# Residue by residue: a nanobody on a DUF4258 domain

The target is a DUF4258 domain-containing protein from Alphaproteobacteria, and the binder is a nanobody; each chain is numbered sequentially from its first residue, not by an antibody scheme.

Target sequence: MAFSMTRHARERTTARNIPPMIVEMIVEYGDSRECGAGARSYVLTGNSMRAIRKVAGKEIAKVIEPYRTQKAYVIENAGRIITAAFAYTH

Starting binder sequence: EVQLVESGGGLVQPGGSLRLSCAASGGTSPYGFWGWFRQAPGKEREFVAAINSFDGDTAYADSVKGRFTISADNSKNTAYLQMNSLKPEDTAVYYCAKGREVYEFDWGQGTLVTVSS

Computed backbone of the complex, before any changes:
């Protein structure tokens, strides 16, 4: 399962702002909900960071934390990453 | 909440082209996601194309790659789907989606595309 998602994430790694490894972490550890037509949105939360720290360690968690605070998100449909980006506000 | 109005659908012969538009009104969003999805009779709605309007990054379903091009014009708050080399299998209602919140899309009402020999 993780390898399948990794392969799909790599196929969508052309998103300039978010490295493939970070996309994988968002999909694996992020909270997610369906947003319509089989598409699912993923985002890191405080609980996500707690899980990453327990499983992957403190150093990995430090690398990933900025993506949580900058509101990085991933949208996936049928195993394909269709966007990976930061949310922007005015 | 954003209202989305799709246009450009119609009847076209195989091999023909159509350009769909999706104009958004009623608000702004920090999410640059635009997507086109389609639903053929008796099938579930499926992904066609997506663009992040802030950085131009795109994604396409394998079945349309090389034939369809998504674009966005931020000054008009509009997304487009250029559909070339249309096939009968492309017949569907096409829906525009725009990111509203991290877990939510706004959806248009749909525009019918019929590709008939």
């Amino acid at each position: 399962m993780a390898f399948s998602m990794t392969r799909h994430a790599r196929e969508r790694t052309t998103a300039r702002n978010i490295p493939p490894m970070i996309v994988e972490m968002i999909v694996e550890y992020g909270d997610s909900r369906e947003c319509g037509a089989g598409a699912r949105s993923y985002v890191l939360t405080g609980n996500s960071m707690r899980a990453i720290r327990k499983v992957a360690g403190k150093e990995i968690a430090k690398v990933i934390e900025p993506y949580r605070t900058q509101k990085a998100y991933v949208i996936e449909n049928a195993g394909r990453i269709i966007t990976a980006a930061f949310a922007y506000t005015h | 909440e954003v209202q989305l109005v799709e246009s450009g659908g119609g009847l076209v012969q195989p091999g023909g082209s159509l350009r769909l538009s999706c104009a958004a009104s009623g608000g702004t969003s920090p999410y640059g996601f635009w997507g086109w999805f389609r639903q053929a009779p008796g099938k579930e709605r499926e992904f066609v194309a997506a663009i992040n309007s802030f950085d131009g990054d795109t994604a396409y379903a394998d079945s349309v790659k090389g034939r369809f091009t998504i674009s966005a014009d931020n000054s008009k708050n509009t997304a487009y789907l250029q559909m070339n080399s249309l096939k009968p299998e492309d017949t569907a209602v096409y829906y525009c989606a725009k990111g509203r919140e991290v877990y939510e899309f706004d959806w248009g009402q749909g525009t019918l595309v019929t590709v008939s020999s």

Every structure and every outcome described here is computed by a model; none has been measured in an experiment.

## The second loop against the sheet

The first step is A50P, at the base of the binder's CDR2. It is expected to hurt badly. In the starting design, Ala50 is a small residue that just grazes the target's Ile82, a strand residue. With Pro50 in place, the model no longer settles on a trustworthy placement of the binder, so there are no new contacts to read. Proline's rigid ring may disturb the loop's shape. The starting design remains the current lead.

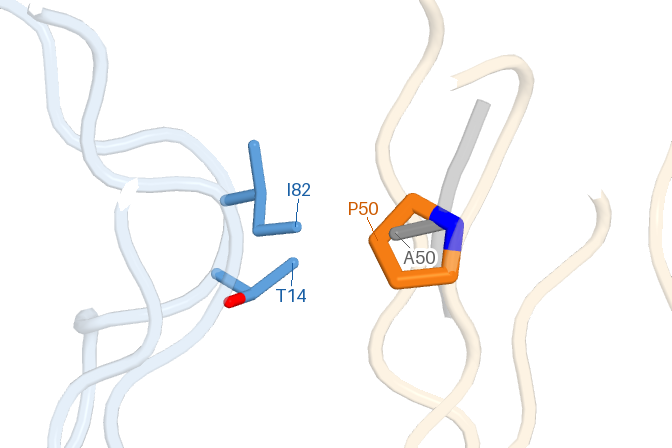
A50P in close-up, with the old side chain in gray, the new one in orange and the target's Thr14 and Ile82 in blue. Throughout, dashed lines are the polar contacts of just the one model drawn; some don't hold up in repeat predictions, and the text doesn't count them.

Next comes D55N, nearer the tip of CDR2. Predicted affinity increases, and the substitution is carried forward. Asp55 only brushes the target's Arg16 and Asn17. Asn55 is still a light contact, now near Arg16, Ala84 and Ala85, while the binder's Phe47 gains packing against the target's Arg80. A neutral amide probably sits more easily than a full negative charge beside those alanines.

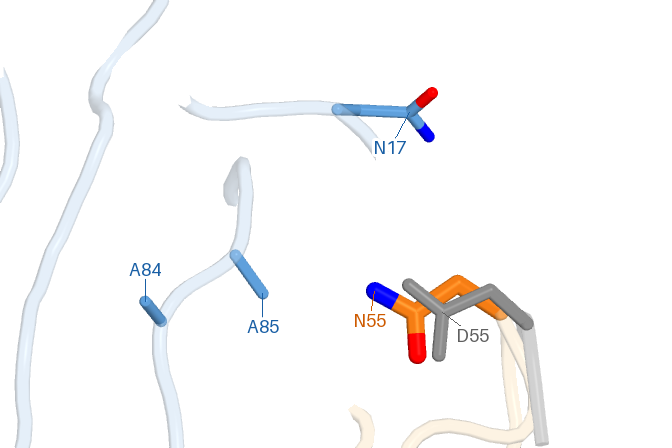
D55N in close-up, with the target's Asn17, Ala84 and Ala85.

With Asn55 now in the current lead, N52Y changes another CDR2 residue. The predicted loss is large. Asn52 makes a hydrogen bond to the target's Tyr73, and its replacement leaves the model without a reliable pose. Tyrosine is much bulkier than asparagine, so crowding is a likely cause. Asn52 stays.

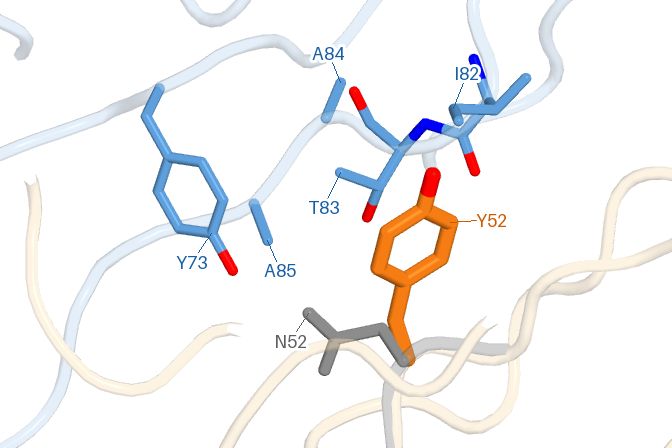
N52Y laid onto the earlier design's pose, with the target's Tyr73, Ile82, Thr83, Ala84 and Ala85.

## Tyr103, Phe54 and Phe33: three aromatic positions

Y103W moves to the binder's CDR3, and predicted affinity decreases. In the current lead, Tyr103 hydrogen-bonds to the target's Asp31 and packs against Ser32, Arg33, Ser41 and Val43. Trp103 covers the same residues, Asp31 included, but only by packing; the hydrogen bond is gone. Tyrosine's hydroxyl seems to be worth more here than tryptophan's extra surface. Tyr103 is kept.

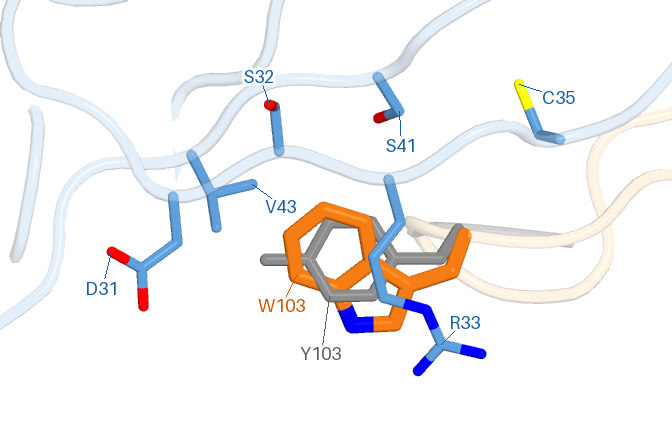
Y103W in close-up, with the target's Asp31, Ser32, Arg33, Cys35, Ser41 and Val43.

F54L returns to CDR2 and is also expected to hurt, though not drastically. Phe54 has no steady contact with the target in the current lead, whereas Leu54 packs on the target's Tyr88. The binder's Lys65 also comes near the target's Arg80, placing two positive charges close together. That may offset the new packing, but the contacts do not settle the matter. The lead is unchanged.

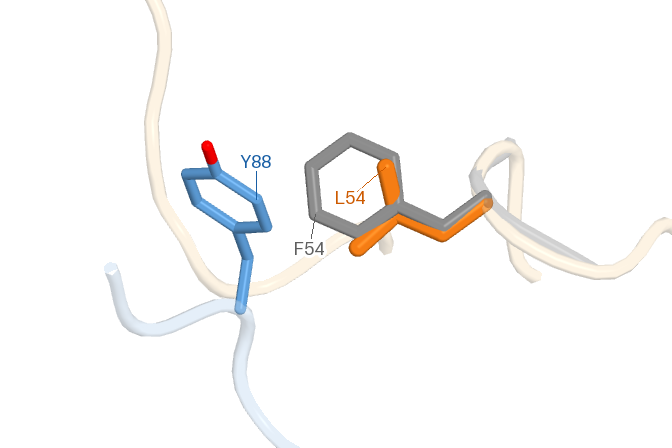
F54L in close-up, with the target's Tyr88.

F33P replaces an aromatic residue in CDR1, and the prediction falls sharply. Phe33 packs across the target's Ile75, Ile82 and Thr83, on the strands. Once it becomes proline, no dependable pose emerges. Proline is smaller and lacks the aromatic ring, so it probably cannot cover that greasy patch. Phe33 remains.

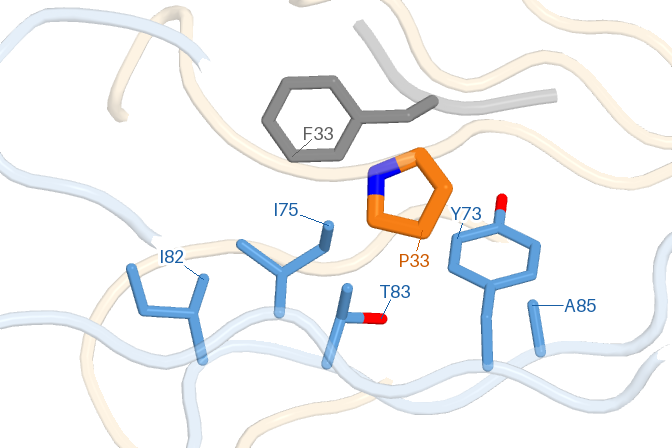
F33P in close-up, with the target's Tyr73, Ile75, Ile82, Thr83 and Ala85.

F54G strips the side chain from position 54 altogether. The predicted affinity hardly moves, and the current lead stands. Neither Phe54 nor Gly54 holds a steady contact with the target. Around them, the side chain of Asn52 gains a hydrogen bond to the target's Thr83 and the backbone of Thr58 gains one to Arg12, while Tyr103 loses its bond to Asp31. These gains and losses may roughly cancel.

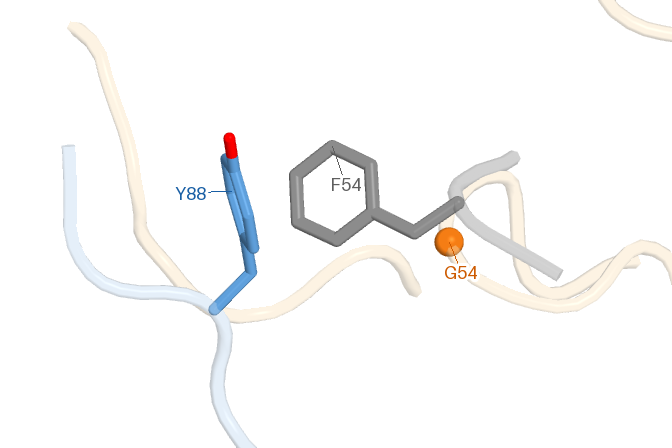
F54G in close-up, with the target's Tyr88.

## Positions 55, 57 and 103: polar, charged and greasy choices

N55S/Y103Q changes CDR2 and CDR3 together. Predicted affinity decreases, so neither substitution is retained. Ser55 loses the light contacts of Asn55. Gln103 uses its side chain to hydrogen-bond to the backbone of the target's Asp31 and Ser41, and still packs on Arg33, Ser41 and Val43, but no longer on Ser32. The binder's Glu104 even gains a salt bridge with Arg33, and the side chain of Trp107 a hydrogen bond to the backbone of Cys35. Losing tyrosine's aromatic ring may outweigh these polar gains, although the pair cannot be separated.

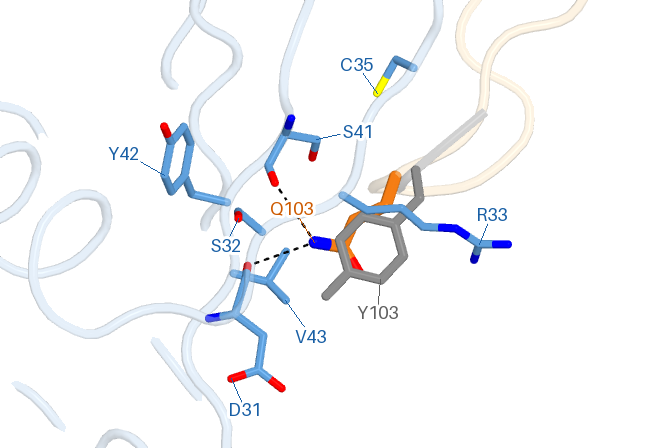
Y103Q in close-up, with the target's Asp31, Ser32, Arg33, Cys35, Ser41, Tyr42 and Val43.

N55E/Y103R puts charges at the same two positions. This is expected to hurt severely, and the model offers no pose it can stand behind. Arg103 would bring a positive charge into the neighborhood of the target's Arg33, which may be part of the trouble. The share owed to Glu55 is unknown. The current lead keeps Asn55 and Tyr103.

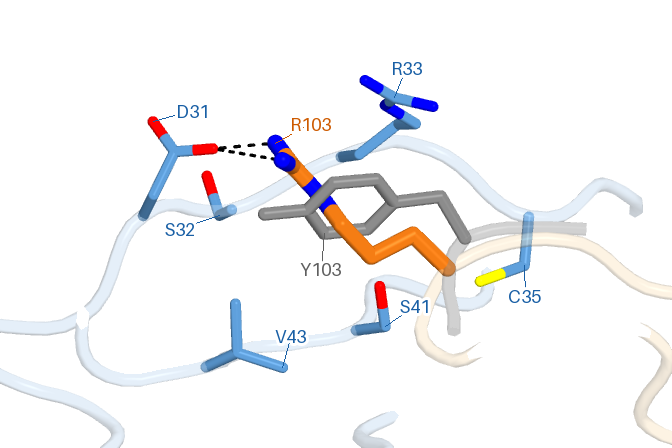
Y103R in close-up, with the target's Asp31, Ser32, Arg33, Cys35, Ser41 and Val43.

D57L, on the far side of CDR2, is expected to help, and it joins the current lead. Asp57 merely skims the target's Ala15 and Arg16. Leu57 packs on Thr83 and Ala84 instead. Nearby, the side chain of Asn52 gains a hydrogen bond to Thr83 and that of Asn55 one to the backbone of Ala84, while Phe47 gives up its packing on Arg80. Removing a charge that had no firm partner is a plausible reason for the gain.

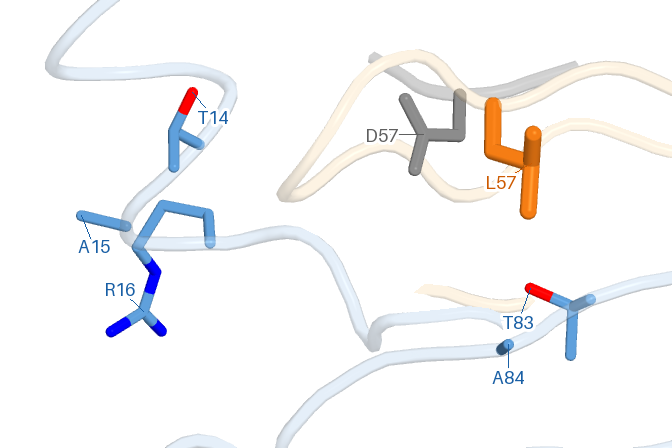
D57L in close-up, with the target's Thr14, Ala15, Arg16, Thr83 and Ala84.

## The third loop and the edge of the first

F105Y adds a single hydroxyl group to a CDR3 residue, and the predicted loss is large. Phe105 packs against the target's Cys35, Ala39 and Ile75. With Tyr105, confidence in the binding pose disappears. These neighbors are mostly nonpolar, so the added hydroxyl may be poorly accommodated. Phe105 is retained.

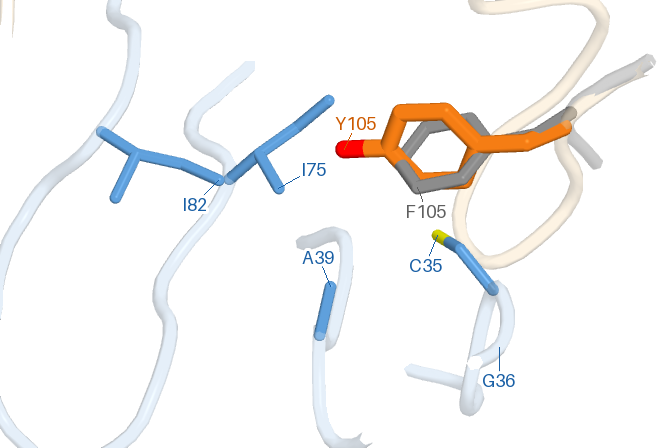
F105Y laid onto the earlier design's pose, with the target's Cys35, Gly36, Ala39, Ile75 and Ile82.

P30S/G99L pairs a CDR1 substitution with one at the start of CDR3. Predicted affinity increases, and both enter the current lead. Pro30 packs on the target's Tyr88 and shares a backbone-to-backbone hydrogen bond with it; Ser30 keeps that bond and adds one from its side chain to the Tyr88 backbone. Gly99 has no steady contact, while Leu99 packs on Tyr73 and Ile75. The binder's Val102 also reaches Tyr73, and Phe105 gains packing on Gly36 and a backbone-to-backbone hydrogen bond with Cys35. Added greasy surface and an added polar contact could both contribute, but nothing here divides the credit.

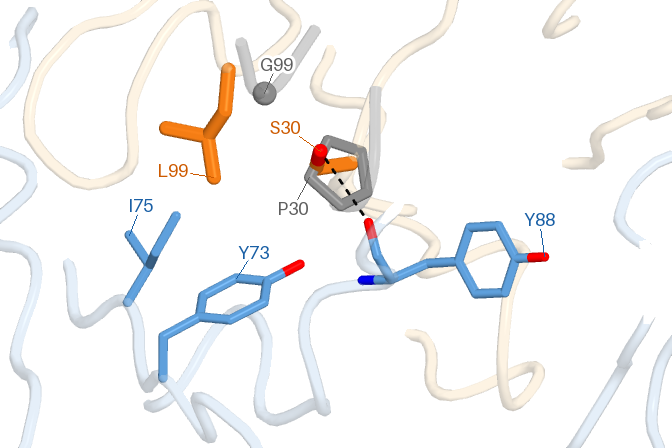
P30S/G99L, with the old binder laid onto the new pose and the target's Tyr73, Ile75 and Tyr88.

A50L/Y103F enlarges one side chain and removes a hydroxyl from another. The prediction drops steeply, with no credible pose. In the current lead, Ala50 packs on the target's Ile82, while the side chain of Tyr103 hydrogen-bonds to the backbone of Asp31 and packs on Ser32, Arg33 and Ser41. Phenylalanine cannot make that hydrogen bond, and leucine may be too large for its site; either or both could be responsible. Neither is kept.

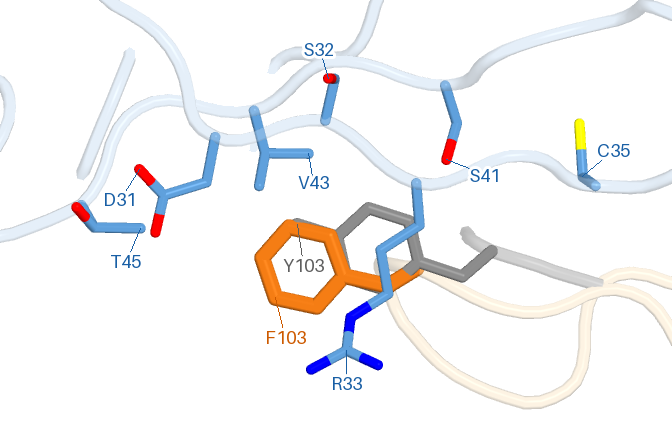
Y103F in close-up, with the target's Asp31, Ser32, Arg33, Cys35, Ser41, Val43 and Thr45.

## Back across the second loop

A59Y, near the end of CDR2, is expected to hurt moderately. Ala59 touches only the target's Ile82, and Tyr59 spreads over Ile81, Ile82 and Thr83. Yet Ala50 loses Ile82, Leu57 loses both Thr83 and Ala84, and Lys65 comes close to the like-charged Arg80. The large ring probably displaces neighbors that were already well placed. Ala59 stays.

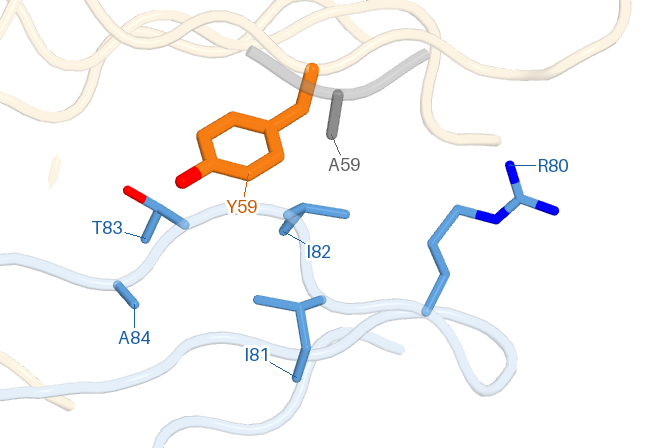
A59Y in close-up, with the target's Arg80, Ile81, Ile82, Thr83 and Ala84.

S53I makes almost no difference to the prediction, and the current lead is left as it was. Neither Ser53 nor Ile53 has a steady contact with the target. A greasier side chain presumably has little to offer where it meets no partner.

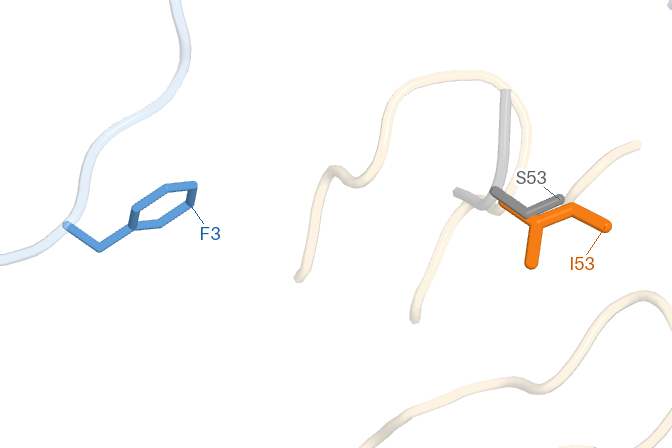
S53I in close-up, with the target's Phe3.

F105S takes the aromatic ring away from CDR3, and the predicted damage is severe. Phe105 packs on the target's Cys35, Gly36, Ala39 and Ile75 and has a backbone-to-backbone hydrogen bond with Cys35. With Ser105, the model cannot place the binder convincingly. Serine is small and polar, so it likely leaves this mostly nonpolar site unfilled. Phe105 remains in the lead.

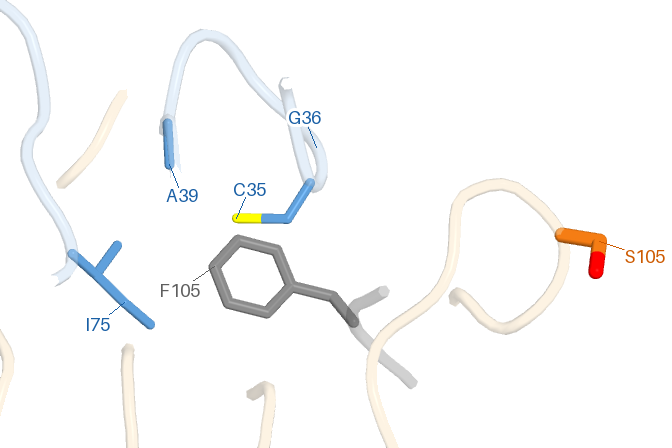
F105S laid onto the earlier design's pose, with the target's Cys35, Gly36, Ala39 and Ile75.

L57N tests a polar but uncharged residue where leucine now sits. The outcome is about level, so Leu57 is kept. Leucine's packing on Thr83 and Ala84 gives way to a hydrogen bond between Asn57 and the target's Asn17. One kind of contact appears to make up for the other.

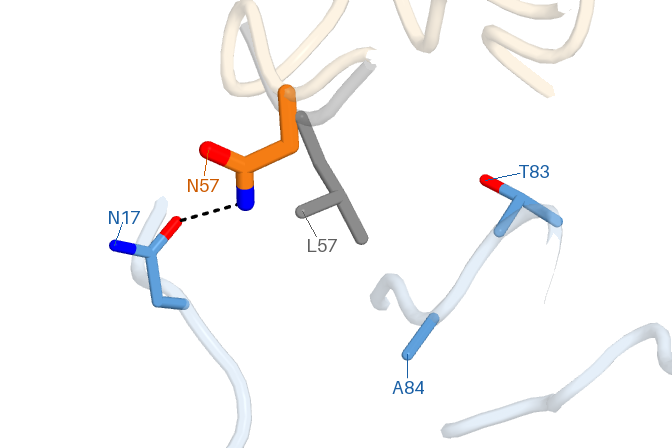
L57N in close-up, with the target's Asn17, Thr83 and Ala84.

S53I/N55Y combines a substitution already seen alone with a new one. Together they are expected to hurt greatly. Ile53 again finds no steady contact, and by itself it was neutral in this same lead, so suspicion falls on Tyr55 or on the combination. Tyr55 packs on the target's Ala15, Ala85 and Phe86, but the hydrogen bond from the Asn55 side chain to the Ala84 backbone is lost. Leu57 shifts from Thr83 and Ala84 to Arg12 and Thr14, and Ala50 leaves Ile82. The bulk of tyrosine probably pushes the loop out of its better arrangement. Both substitutions are dropped.

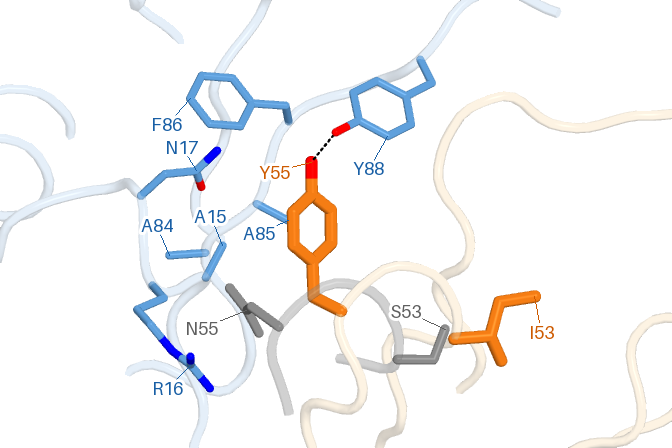
S53I/N55Y in close-up, with the target's Ala15, Arg16, Asn17, Ala84, Ala85, Phe86 and Tyr88.

Y103V leaves CDR3 with a short, greasy side chain at position 103. The predicted loss is large, and no firm pose survives. Valine has neither the ring that packs on Ser32, Arg33 and Ser41 nor the hydroxyl that can bond to the Asp31 backbone. Losing both probably removes too much, and Tyr103 is kept.

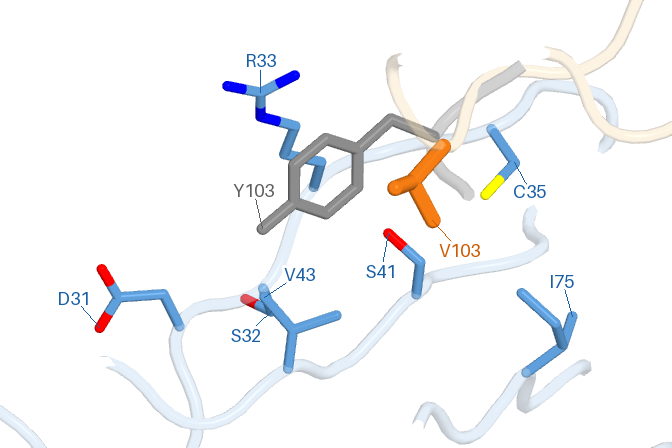
Y103V in close-up, with the target's Asp31, Ser32, Arg33, Cys35, Ser41, Val43 and Ile75.

## The assembled interface

The best design overall carries P30S, D55N, D57L and G99L, and its predicted affinity is far higher than that of the starting design.

Best binder sequence: EVQLVESGGGLVQPGGSLRLSCAASGGTSSYGFWGWFRQAPGKEREFVAAINSFNGLTAYADSVKGRFTISADNSKNTAYLQMNSLKPEDTAVYYCAKLREVYEFDWGQGTLVTVSS

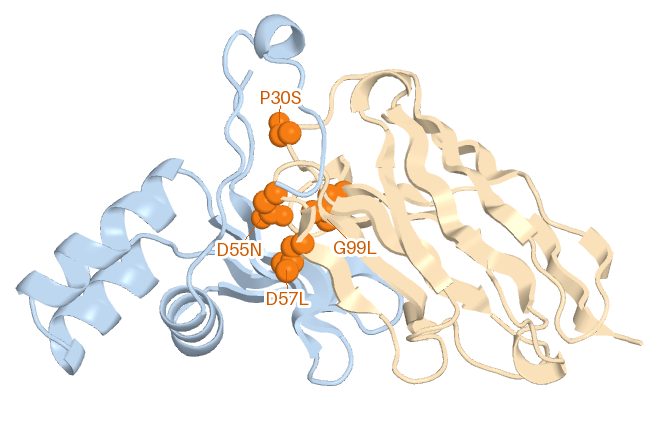
The whole complex, with the target in pale blue, the binder in pale orange and the side chains that differ from the start as orange spheres.

## What this target wants from a binder

The predictions favor aromatic side chains at three binder positions. Phe33 covers the target's Ile75, Ile82 and Thr83, and proline there is costly. Phe105 fills the site around Cys35, Gly36, Ala39 and Ile75, where both an added hydroxyl and a small polar residue fare very badly. Tyr103 appears to need both its ring and its hydroxyl: tryptophan and valine each lose ground alone, while glutamine, arginine and phenylalanine do so only in company with other substitutions.

Along CDR2, fit matters more than sheer contact. Position 50 favors small alanine over proline, and probably over leucine, though leucine was tried only in a pair. Alanine also beats tyrosine at position 59. Asn52 is best left as a compact, polar partner for Tyr73 and Thr83. At position 55, asparagine is favored over aspartate, and tyrosine looks harmful; serine and glutamate also appear in losing pairs. Position 57 accepts leucine or asparagine about equally, and leucine improves on aspartate. Position 53 tolerates isoleucine without benefit. Position 54 is harder to read: glycine matches phenylalanine, yet leucine is worse.

At the edges, Ser30 beside Tyr88 and Leu99 against Tyr73 and Ile75 are favored as a pair, with their separate value unknown. The binder's Asp62, untested here, forms a salt bridge with the target's Arg80 and is a sensible residue to preserve. The main things to avoid are bulky side chains in the tight parts of CDR2, negative charge at positions 55 and 57, and any loss of the aromatic residues at positions 33, 103 and 105.